# Side-chain swaps in a nanobody against a Helicobacter HP0268 domain-containing protein

The target, possibly a single domain of the full protein: MELKIARADLHTKKKNEAKISLDEIKTRVQEHNEHAFYLDGTNTHKDMQKAKASLEKSGLRVQLNEVRYGLDDNTYIYELYVV

The starting binder, a 126-residue nanobody (VHH): EVQLVESGGGLVQAGDSLRLSCTASGRTFNDLLFAWFRQAPGKEREFVSVILPVVGKTDYADSVRGRFSISADSAKNTVYLQMNSLKPEDTAVYYCAVRLISEGPGSVLDQSYYHWGQGTQVTVSS

Folding the sequences together gives this model.
């Protein structure tokens, strides 16, 4: 399962829809001591819940939050906090 | 506890540009959501712009979209508001405000922000 990473829009445009796999998240948590992952709001809530459940089955503790930054109902990103 | 230091206000002519700064200390910069609000005399305080520095996401009130640009410099713990094509209607006291990154009500509600700068006056003459 791959998730779209939250990114700033660049004026040179963004061609790179950067993605991160759940396996890469596990590696960063276990090997690089990373705990906060910011995923784009265009990932579906259903996919974010599946990602949380899959990481929890791997023995990790996961908190999934929406981070609202803007005016409209669709101006948010997800935070996965993983330990 | 967070501290905010605002600067960059002043008196300018219509059509001019001005850059506001907000420097934060006392908390990790990427843990914060920053907004600019403004209040004209006799009016309610209104949202201007917001930035989520950890990923660089931004938004703007419709009245300033296309003219104002918000940015962050994490190395300087500073958020900027670049104001171009200024109009007399932009005359107000501009406030920098912060909240922690969290799930909750929308970022445009001033009651969502727990710490505010003292404000900086921007005056645009016709």
């Amino acid at each position: 399962m791959e998730l779209k990473i939250a990114r700033a829009d660049l004026h040179t445009k963004k061609k790179n829809e950067a993605k991160i796999s759940l396996d890469e998240i596990k590696t960063r948590v276990q090997e690089h001591n990373e705990h906060a992952f910011y995923l784009d709001g265009t990932n579906t809530h259903k996919d974010m819940q599946k990602a949380k459940a899959s990481l929890e089955k791997s023995g990790l503790r996961v908190q999934l939050n929406e981070v609202r930054y803007g005016l409209d109902d669709n101006t948010y990103i997800y935070e996965l906090y993983v330990v | 506890e967070v501290q905010l230091v605002e600067s960059g206000g002043g008196l300018v002519q219509a059509g001019d540009s001005l850059r506001l700064s907000c420097t934060a200390s006392g908390r990790t910069f990427n843990d914060l959501l920053f907004a600019w609000f403004r209040q004209a005399p006799g009016k309610e305080r209104e949202f201007v712009s917001v930035i989520l520095p950890v990923v660089g996401k931004t938004d703007y009130a419709d009245s300033v979209r296309g003219r104002f640009s918000i940015s962050a410099d994490s190395a300087k713990n500073t958020v900027y508001l670049q104001m171009n094509s200024l109009k007399p209607e932009d005359t107000a006291v501009y406030y920098c405000a912060v909240r922690l990154i969290s799930e909750g009500p929308g970022s445009v509600l001033d009651q969502s922000y727990y710490h505010w700068g003292q404000g900086t006056q921007v005056t645009v003459s016709s």

Residues are numbered sequentially along each chain, without an antibody numbering scheme. The site spans target strands carrying Tyr38, Val67 and Ile77, together with loops carrying Ala6 to Ala8, Asp40 and Tyr69 to Leu71.

At the start, the binder's CDR2 supplies many of the contacts. Its Leu52, Val54 and Val55 lie against a hydrophobic surface made by the target's Tyr38, Tyr69 and Ile77, and its Lys57 forms a salt bridge with target Asp40. From CDR3, Ile101 meets target Val67, while Ser107 and Val108 reach the Tyr69 loop.

All structures and binding outcomes here are computed estimates, and none has been measured. Each step applies its swaps to the incumbent, the best design up to that point.

## Step 1: D31E/G106H

Could D31E/G106H boost predicted affinity for the target? No, binding likely stays level, and the starting design remains the incumbent.

Binder position 31 is in CDR1 and position 106 is in CDR3. Neither holds a lasting contact with the target before or after, which may be why a longer acid and a new ring make so little difference.

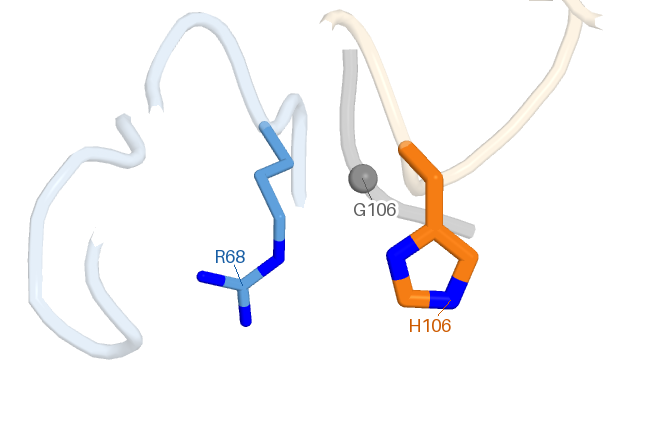
G106H is shown near target Arg68, with the old side chain in gray, the new one in orange and target residues in blue. Only one of the repeated predictions is pictured each time, with dashes for its possible hydrogen bonds; the description keeps to bonds found in a majority of the models.

## Step 2: S102P/E103N

Does S102P/E103N weaken or strengthen predicted binding? It strengthens it, and both CDR3 swaps are carried forward.

Binder Ser102 only grazes target Val67, whereas Pro102 rests against both Asn65 and Val67. Binder Glu103 brushes target Asn65 and Glu66, whereas Asn103 makes a backbone hydrogen bond to Glu79. The pose moves, and binder Val108 leaves target Leu71.

Proline may stiffen the loop while offering valine a nonpolar ring, and asparagine removes a negative charge near two target glutamates. Either could help, but the swaps arrive together and share the credit.

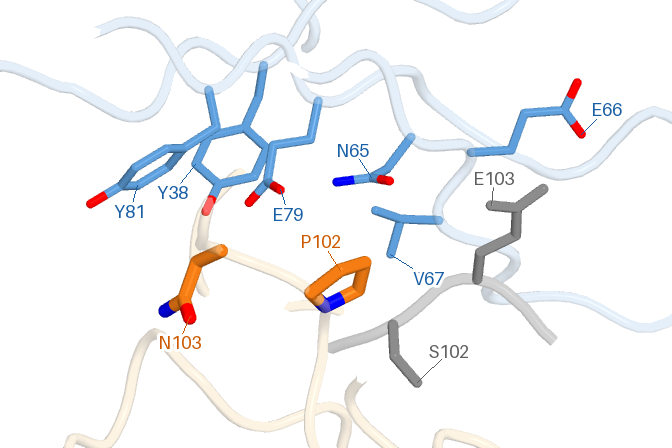
S102P/E103N is shown with target Tyr38, Asn65, Glu66, Val67, Glu79 and Tyr81.

## Step 3: L52E/N103Y

We need a binder at least as good as the incumbent, so is L52E/N103Y predicted to clear that bar? No, it falls far short.

The variant cannot be placed reliably on the target, so only the old contacts can guide us. Binder Leu52 nestles among target Val67, Tyr69 and Ile77, where a charged glutamate would probably be costly to bury. Tyrosine also adds bulk where binder Asn103 bonds to target Glu79. Either swap could be responsible.

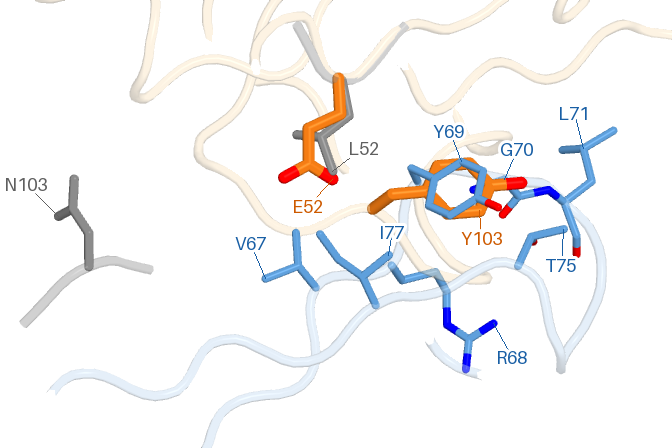
L52E/N103Y is laid onto the earlier design's pose, beside target residues including Val67, Tyr69 and Ile77.

## Step 4: P102D

Could P102D raise the binder's computed affinity? No, it likely reduces binding, so Pro102 stays.

The close fit against target Asn65 and Val67 gives way to glancing contact with Glu66 and Val67, and the pose shifts. Aspartate plausibly suffers from losing the rigid, nonpolar ring and from bringing a negative charge toward Glu66. This single swap shows that position 102 matters to the prediction in its own right.

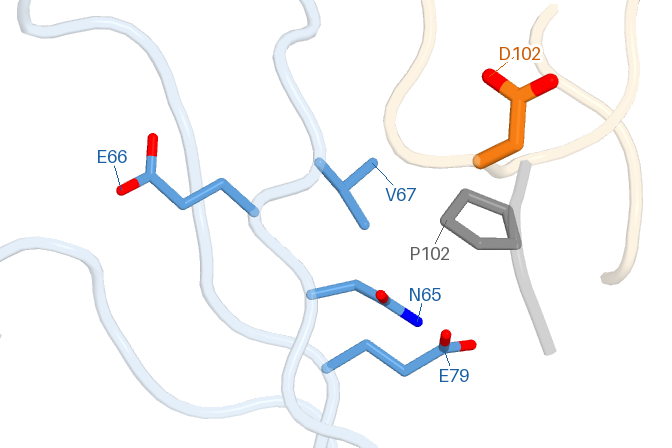
P102D is shown with target Asn65, Glu66, Val67 and Glu79.

## Step 5: T58I

Is modelled binding weaker or stronger with T58I? It is weaker, and the swap is dropped.

Binder Thr58, in CDR2, has only marginal contact with target Tyr69. Ile58 leans on target Leu10 and makes a backbone hydrogen bond to Asp9, while binder Gly56 gains a backbone bond to Asp9 too. These gains do not explain the outcome, and they show that added contacts need not make a better design.

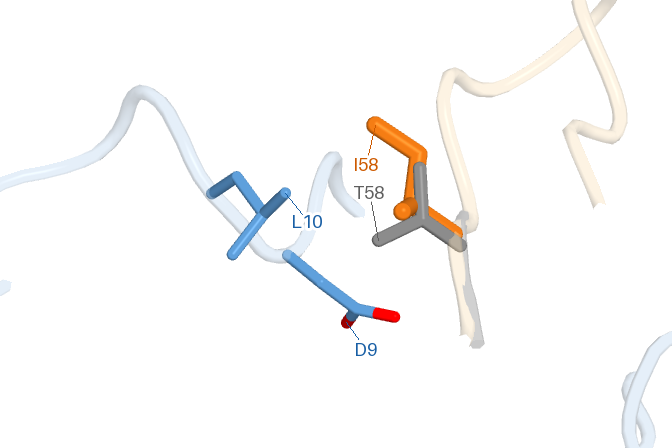
T58I is shown with target Asp9 and Leu10.

## Step 6: V55F/I101L

Is V55F/I101L expected to at least match the incumbent? No, it misses by a wide margin.

No trustworthy binding arrangement emerges. In the incumbent, binder Val55 fits against target Ala6, Tyr38 and Ile77 and pairs its backbone with that of Ala8. Binder Ile101 lies on target Tyr38 and Val67. Phenylalanine may be too large for the first space, and leucine may branch in the wrong place for the second. Their effects cannot be separated, but keeping both positions hydrophobic is evidently not enough.

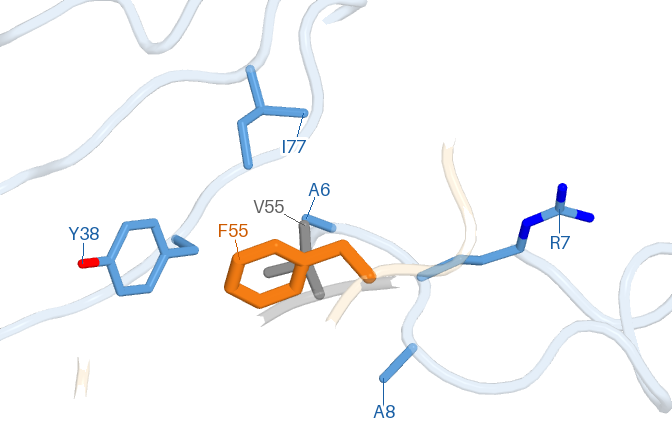
V55F is shown with target Ala6, Arg7, Ala8, Tyr38 and Ile77.

## Step 7: L52M/P105K

Could L52M/P105K tighten the predicted binding? No, it likely reduces binding sharply, and the incumbent holds.

Binder Met52 keeps leucine's partners, target Val67, Tyr69 and Ile77, although nearby binder Val50 loses its contact with Tyr69. In CDR3, Pro105 rests on target Tyr81, but Lys105 finds no stable partner. The flexible methionine might fit less snugly, or lysine might loosen the loop. This pair cannot tell us which.

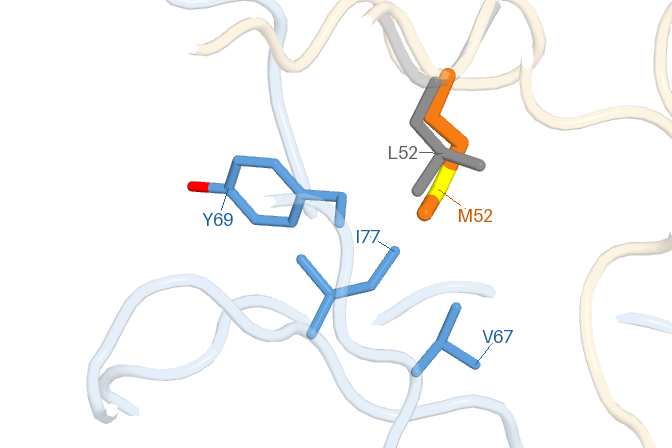
L52M is shown with target Val67, Tyr69 and Ile77.

## Step 8: L52P/P102L

Does L52P/P102L weaken or strengthen computed binding? It weakens it greatly, and neither swap is kept.

The modelling finds no convincing placement for this variant. Proline at binder position 52 would reach less far toward target Val67, Tyr69 and Ile77, and it could distort the CDR2 backbone. Leucine at 102 gives up the ring that sits against target Asn65 and Val67. Two contact points change at once, so neither can be singled out.

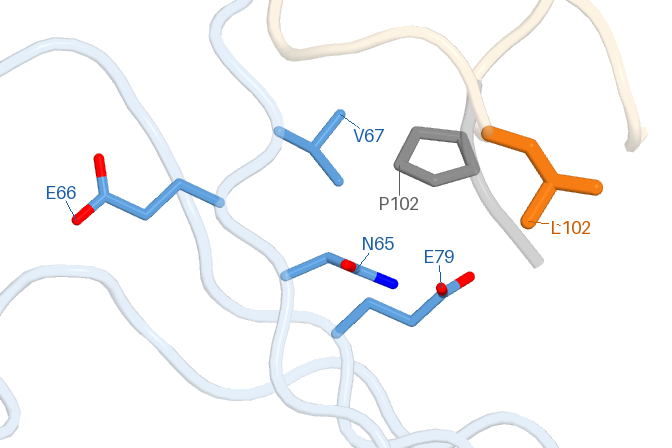
P102L is laid onto the earlier design's pose, beside target Asn65, Glu66, Val67 and Glu79.

## Step 9: D59N/S107Y

With the incumbent as the bar, does D59N/S107Y clear it in the prediction? No, it lands far below.

Binder Asp59 lies against target Gly70 and hydrogen-bonds to the backbone of Leu71. Asn59 merely skims Tyr69, Gly70 and Thr75, and the binder's framework residue Phe47 loses Leu71 as well. Position 107 has no lasting contact here as either serine or tyrosine.

A carboxylate generally accepts a backbone hydrogen bond more strongly than an amide does, so D59N may release this target loop. An indirect effect of Tyr107 remains possible.

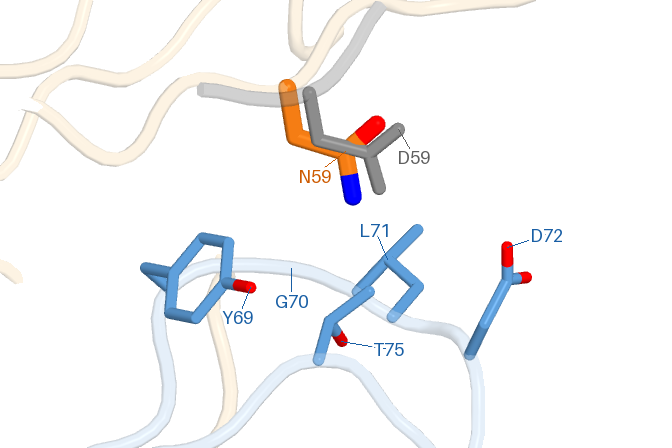
D59N is shown with target Tyr69, Gly70, Leu71, Asp72 and Thr75.

## Step 10: P105N/L109N

Could P105N/L109N boost the expected affinity? Yes, it likely boosts binding, and this variant becomes the incumbent.

Binder position 105 trades proline's contact with target Tyr81 for asparagine's light touch on Gln63. Position 109 has no persistent target contact in either form. The contacts therefore do not account for the gain. Asparagine tolerates unusual backbone angles and might let CDR3 settle differently, but neither swap is isolated here.

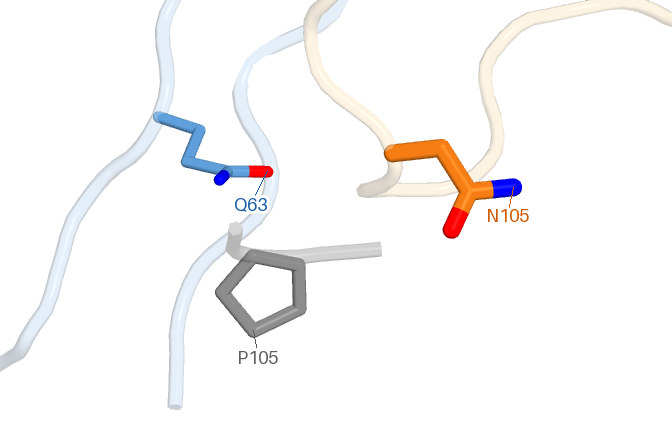
P105N is shown with target Gln63, with the old binder laid onto the new pose.

## Step 11: I101V

Which way does I101V move predicted binding? It weakens it, so Ile101 stays.

Binder Val101 meets the same target residues as isoleucine, Tyr38 and Val67. Valine is one carbon smaller, so it probably fills the space between them less completely. The same partners can hide a looser fit.

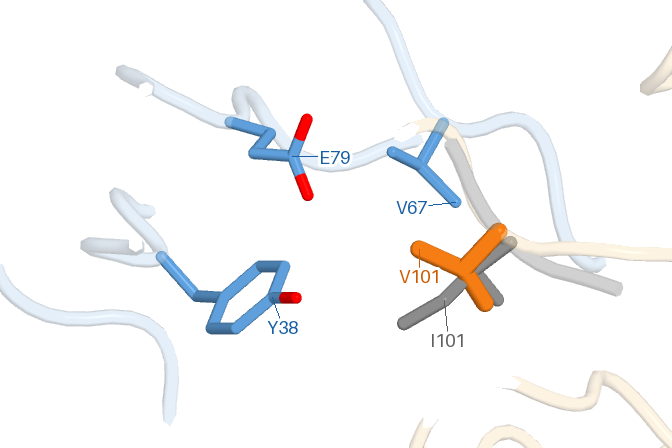
I101V is shown with target Tyr38, Val67 and Glu79.

## Step 12: K57L/N103E

Is K57L/N103E predicted to be at least as good as the incumbent? No, it falls well short.

Binder Lys57 forms a salt bridge with target Asp40 and lies along Tyr69 and Ile77. Leu57 touches Ala8 and Tyr69 but cannot pair with the acid. Meanwhile, returning binder position 103 to glutamate removes the backbone bond to target Glu79 and leaves no stable contact. Both swaps make the binder more negative near acidic target residues, so both may contribute to the large drop.

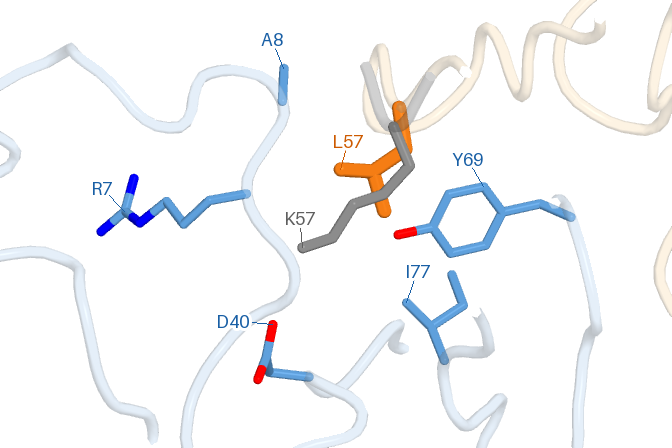
K57L is shown with target Arg7, Ala8, Asp40, Tyr69 and Ile77.

## Step 13: T58S

Could T58S improve the modelled affinity? Yes, it likely does, and Ser58 joins the incumbent.

Like threonine, serine at this binder position only grazes target Tyr69. The differences appear elsewhere: binder Gln111 now rests against target Arg68, and binder Asp59 comes close to the like-charged target Asp72, normally an unfavorable pairing.

Serine is preferred to threonine here, and threonine to isoleucine in step 5. A smaller side chain may let the binder seat more comfortably, though the direct contacts do not show how.

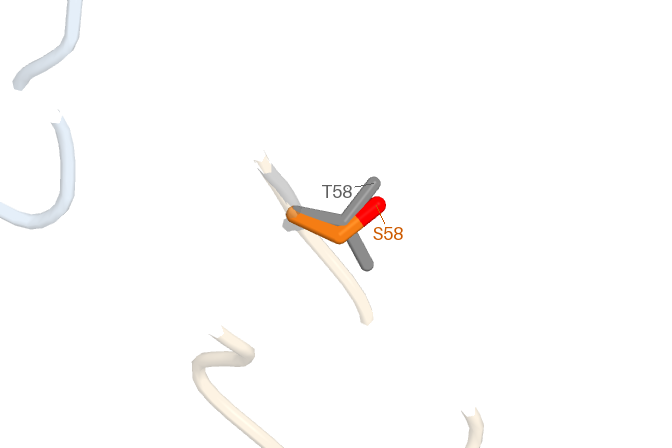
T58S is shown with no target residue close enough to be drawn.

## Step 14: K57L/N105P

Does K57L/N105P weaken or strengthen expected binding? It weakens it severely, and the incumbent is unchanged.

Binder Leu57 keeps target Tyr69 but forfeits the salt bridge to Asp40. Binder position 105 moves from brushing target Gln63 to brushing Arg68. The pose shifts, bringing binder Ser107 into a hydrogen bond with the target's Arg68 backbone and Val108 onto Leu71. Binder Arg99 loses its own bond to that backbone, Val50 leaves Tyr69, and Asp59 moves away from Asp72.

Both variants containing K57L fare far worse in the predictions. That points toward the salt bridge, although each also carries a second swap.

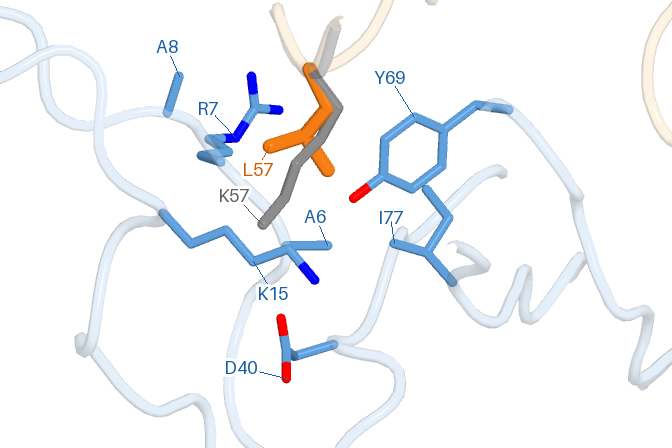
K57L is shown with target residues including Ala8, Lys15, Asp40, Tyr69 and Ile77.

## Step 15: T28N

Does T28N meet the incumbent's standard in predicted binding? Yes, it roughly matches it, but with no clear gain Thr28 stays.

This CDR1 position makes no sustained contact with the target as either residue. Exchanging one small polar side chain for another probably leaves the interface undisturbed.

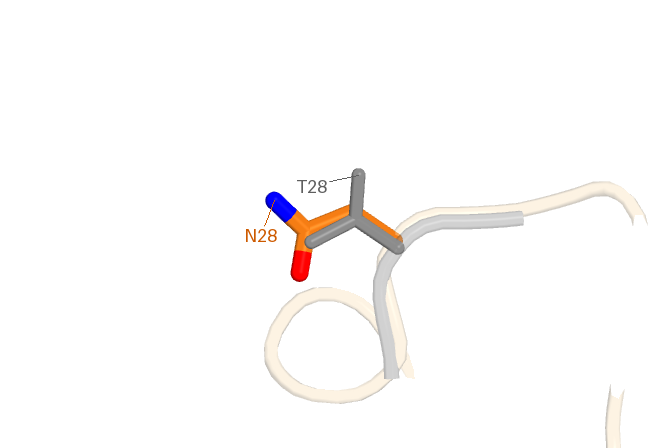
T28N is shown with no target residue near enough to be drawn.

## Step 16: N105T

Could N105T boost predicted affinity? No, it likely reduces binding a great deal, so Asn105 stays.

Binder Asn105 only skims target Gln63, and Thr105 only skims Glu66, yet the pose changes. Binder Asn103 and Gly104 lose their backbone hydrogen bonds to target Glu79 and Gln63, respectively. Binder Ser107 instead engages target Tyr69, Val108 meets Leu71, and Asp59 draws away from Asp72.

Threonine branches next to the backbone and may resist a turn that asparagine allows. Position 105 seems to matter through the shape of the loop more than through its own contact.

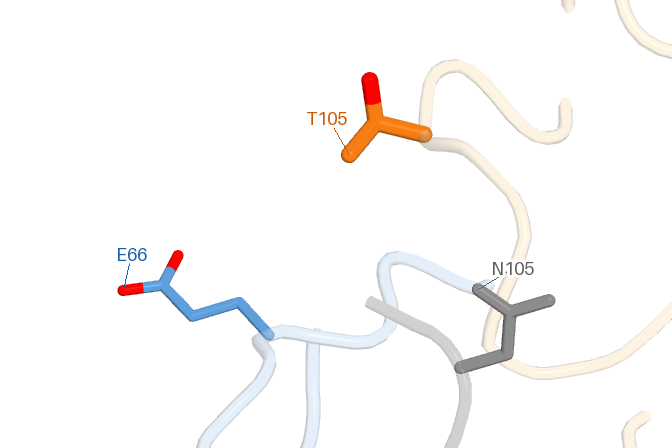
N105T is shown with target Glu66, with the old binder laid onto the new pose.

## The best design: T58S/S102P/E103N/P105N/L109N

The best design is the incumbent from step 13: EVQLVESGGGLVQAGDSLRLSCTASGRTFNDLLFAWFRQAPGKEREFVSVILPVVGKSDYADSVRGRFSISADSAKNTVYLQMNSLKPEDTAVYYCAVRLIPNGNGSVNDQSYYHWGQGTQVTVSS

It is predicted to bind far better than the starting nanobody, and its interface is modelled with confidence.

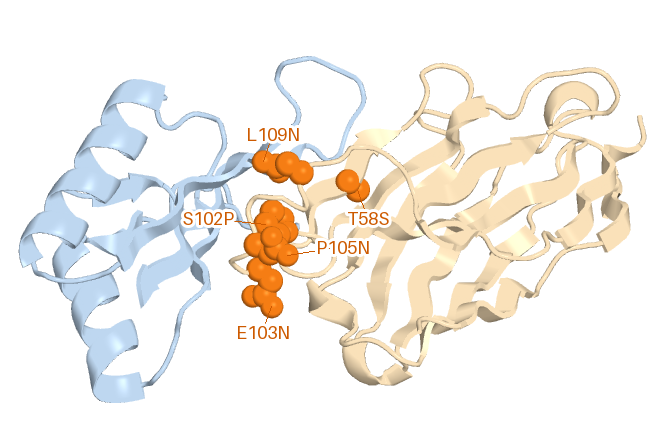
The whole final complex has the target in pale blue, the binder in pale orange and the side chains that differ from the start as orange spheres.

## What this target wants from a binder

The predictions favor closely fitted hydrophobic side chains over the target's Tyr38, Val67, Tyr69 and Ile77. Binder Leu33, Val50, Leu52, Val54, Val55, Ile101 and Pro102 cover this surface, and Phe47 meets target Leu71. The evidence is most direct for Ile101 and Pro102, since the case for Leu52 and Val55 rests on paired swaps.

Around that core, they favor a positive Lys57 opposite target Asp40 and an Asp59 that can bond to the target's Leu71 backbone, again judging from paired swaps. Between the two, position 58 does best with a small serine.

In CDR3, they favor the Pro102, Asn103, Gly104, Asn105 turn, which makes backbone hydrogen bonds to target Gln63 and Glu79. Binder Arg99 and Gln111 hold target Arg68, though neither is varied, and the separate role of Asn109 is unknown.

The predictions argue against shrinking Ile101, enlarging position 58, placing threonine at 105 or putting an acid at 102. More tentatively, they discourage an acid at 103, the loss of Lys57's charge, and replacing Leu52 or Val55. The swaps tried at 28, 31 and 106 change little, but Ser58 and Asn105 show that a residue with hardly any target contact can still move predicted binding.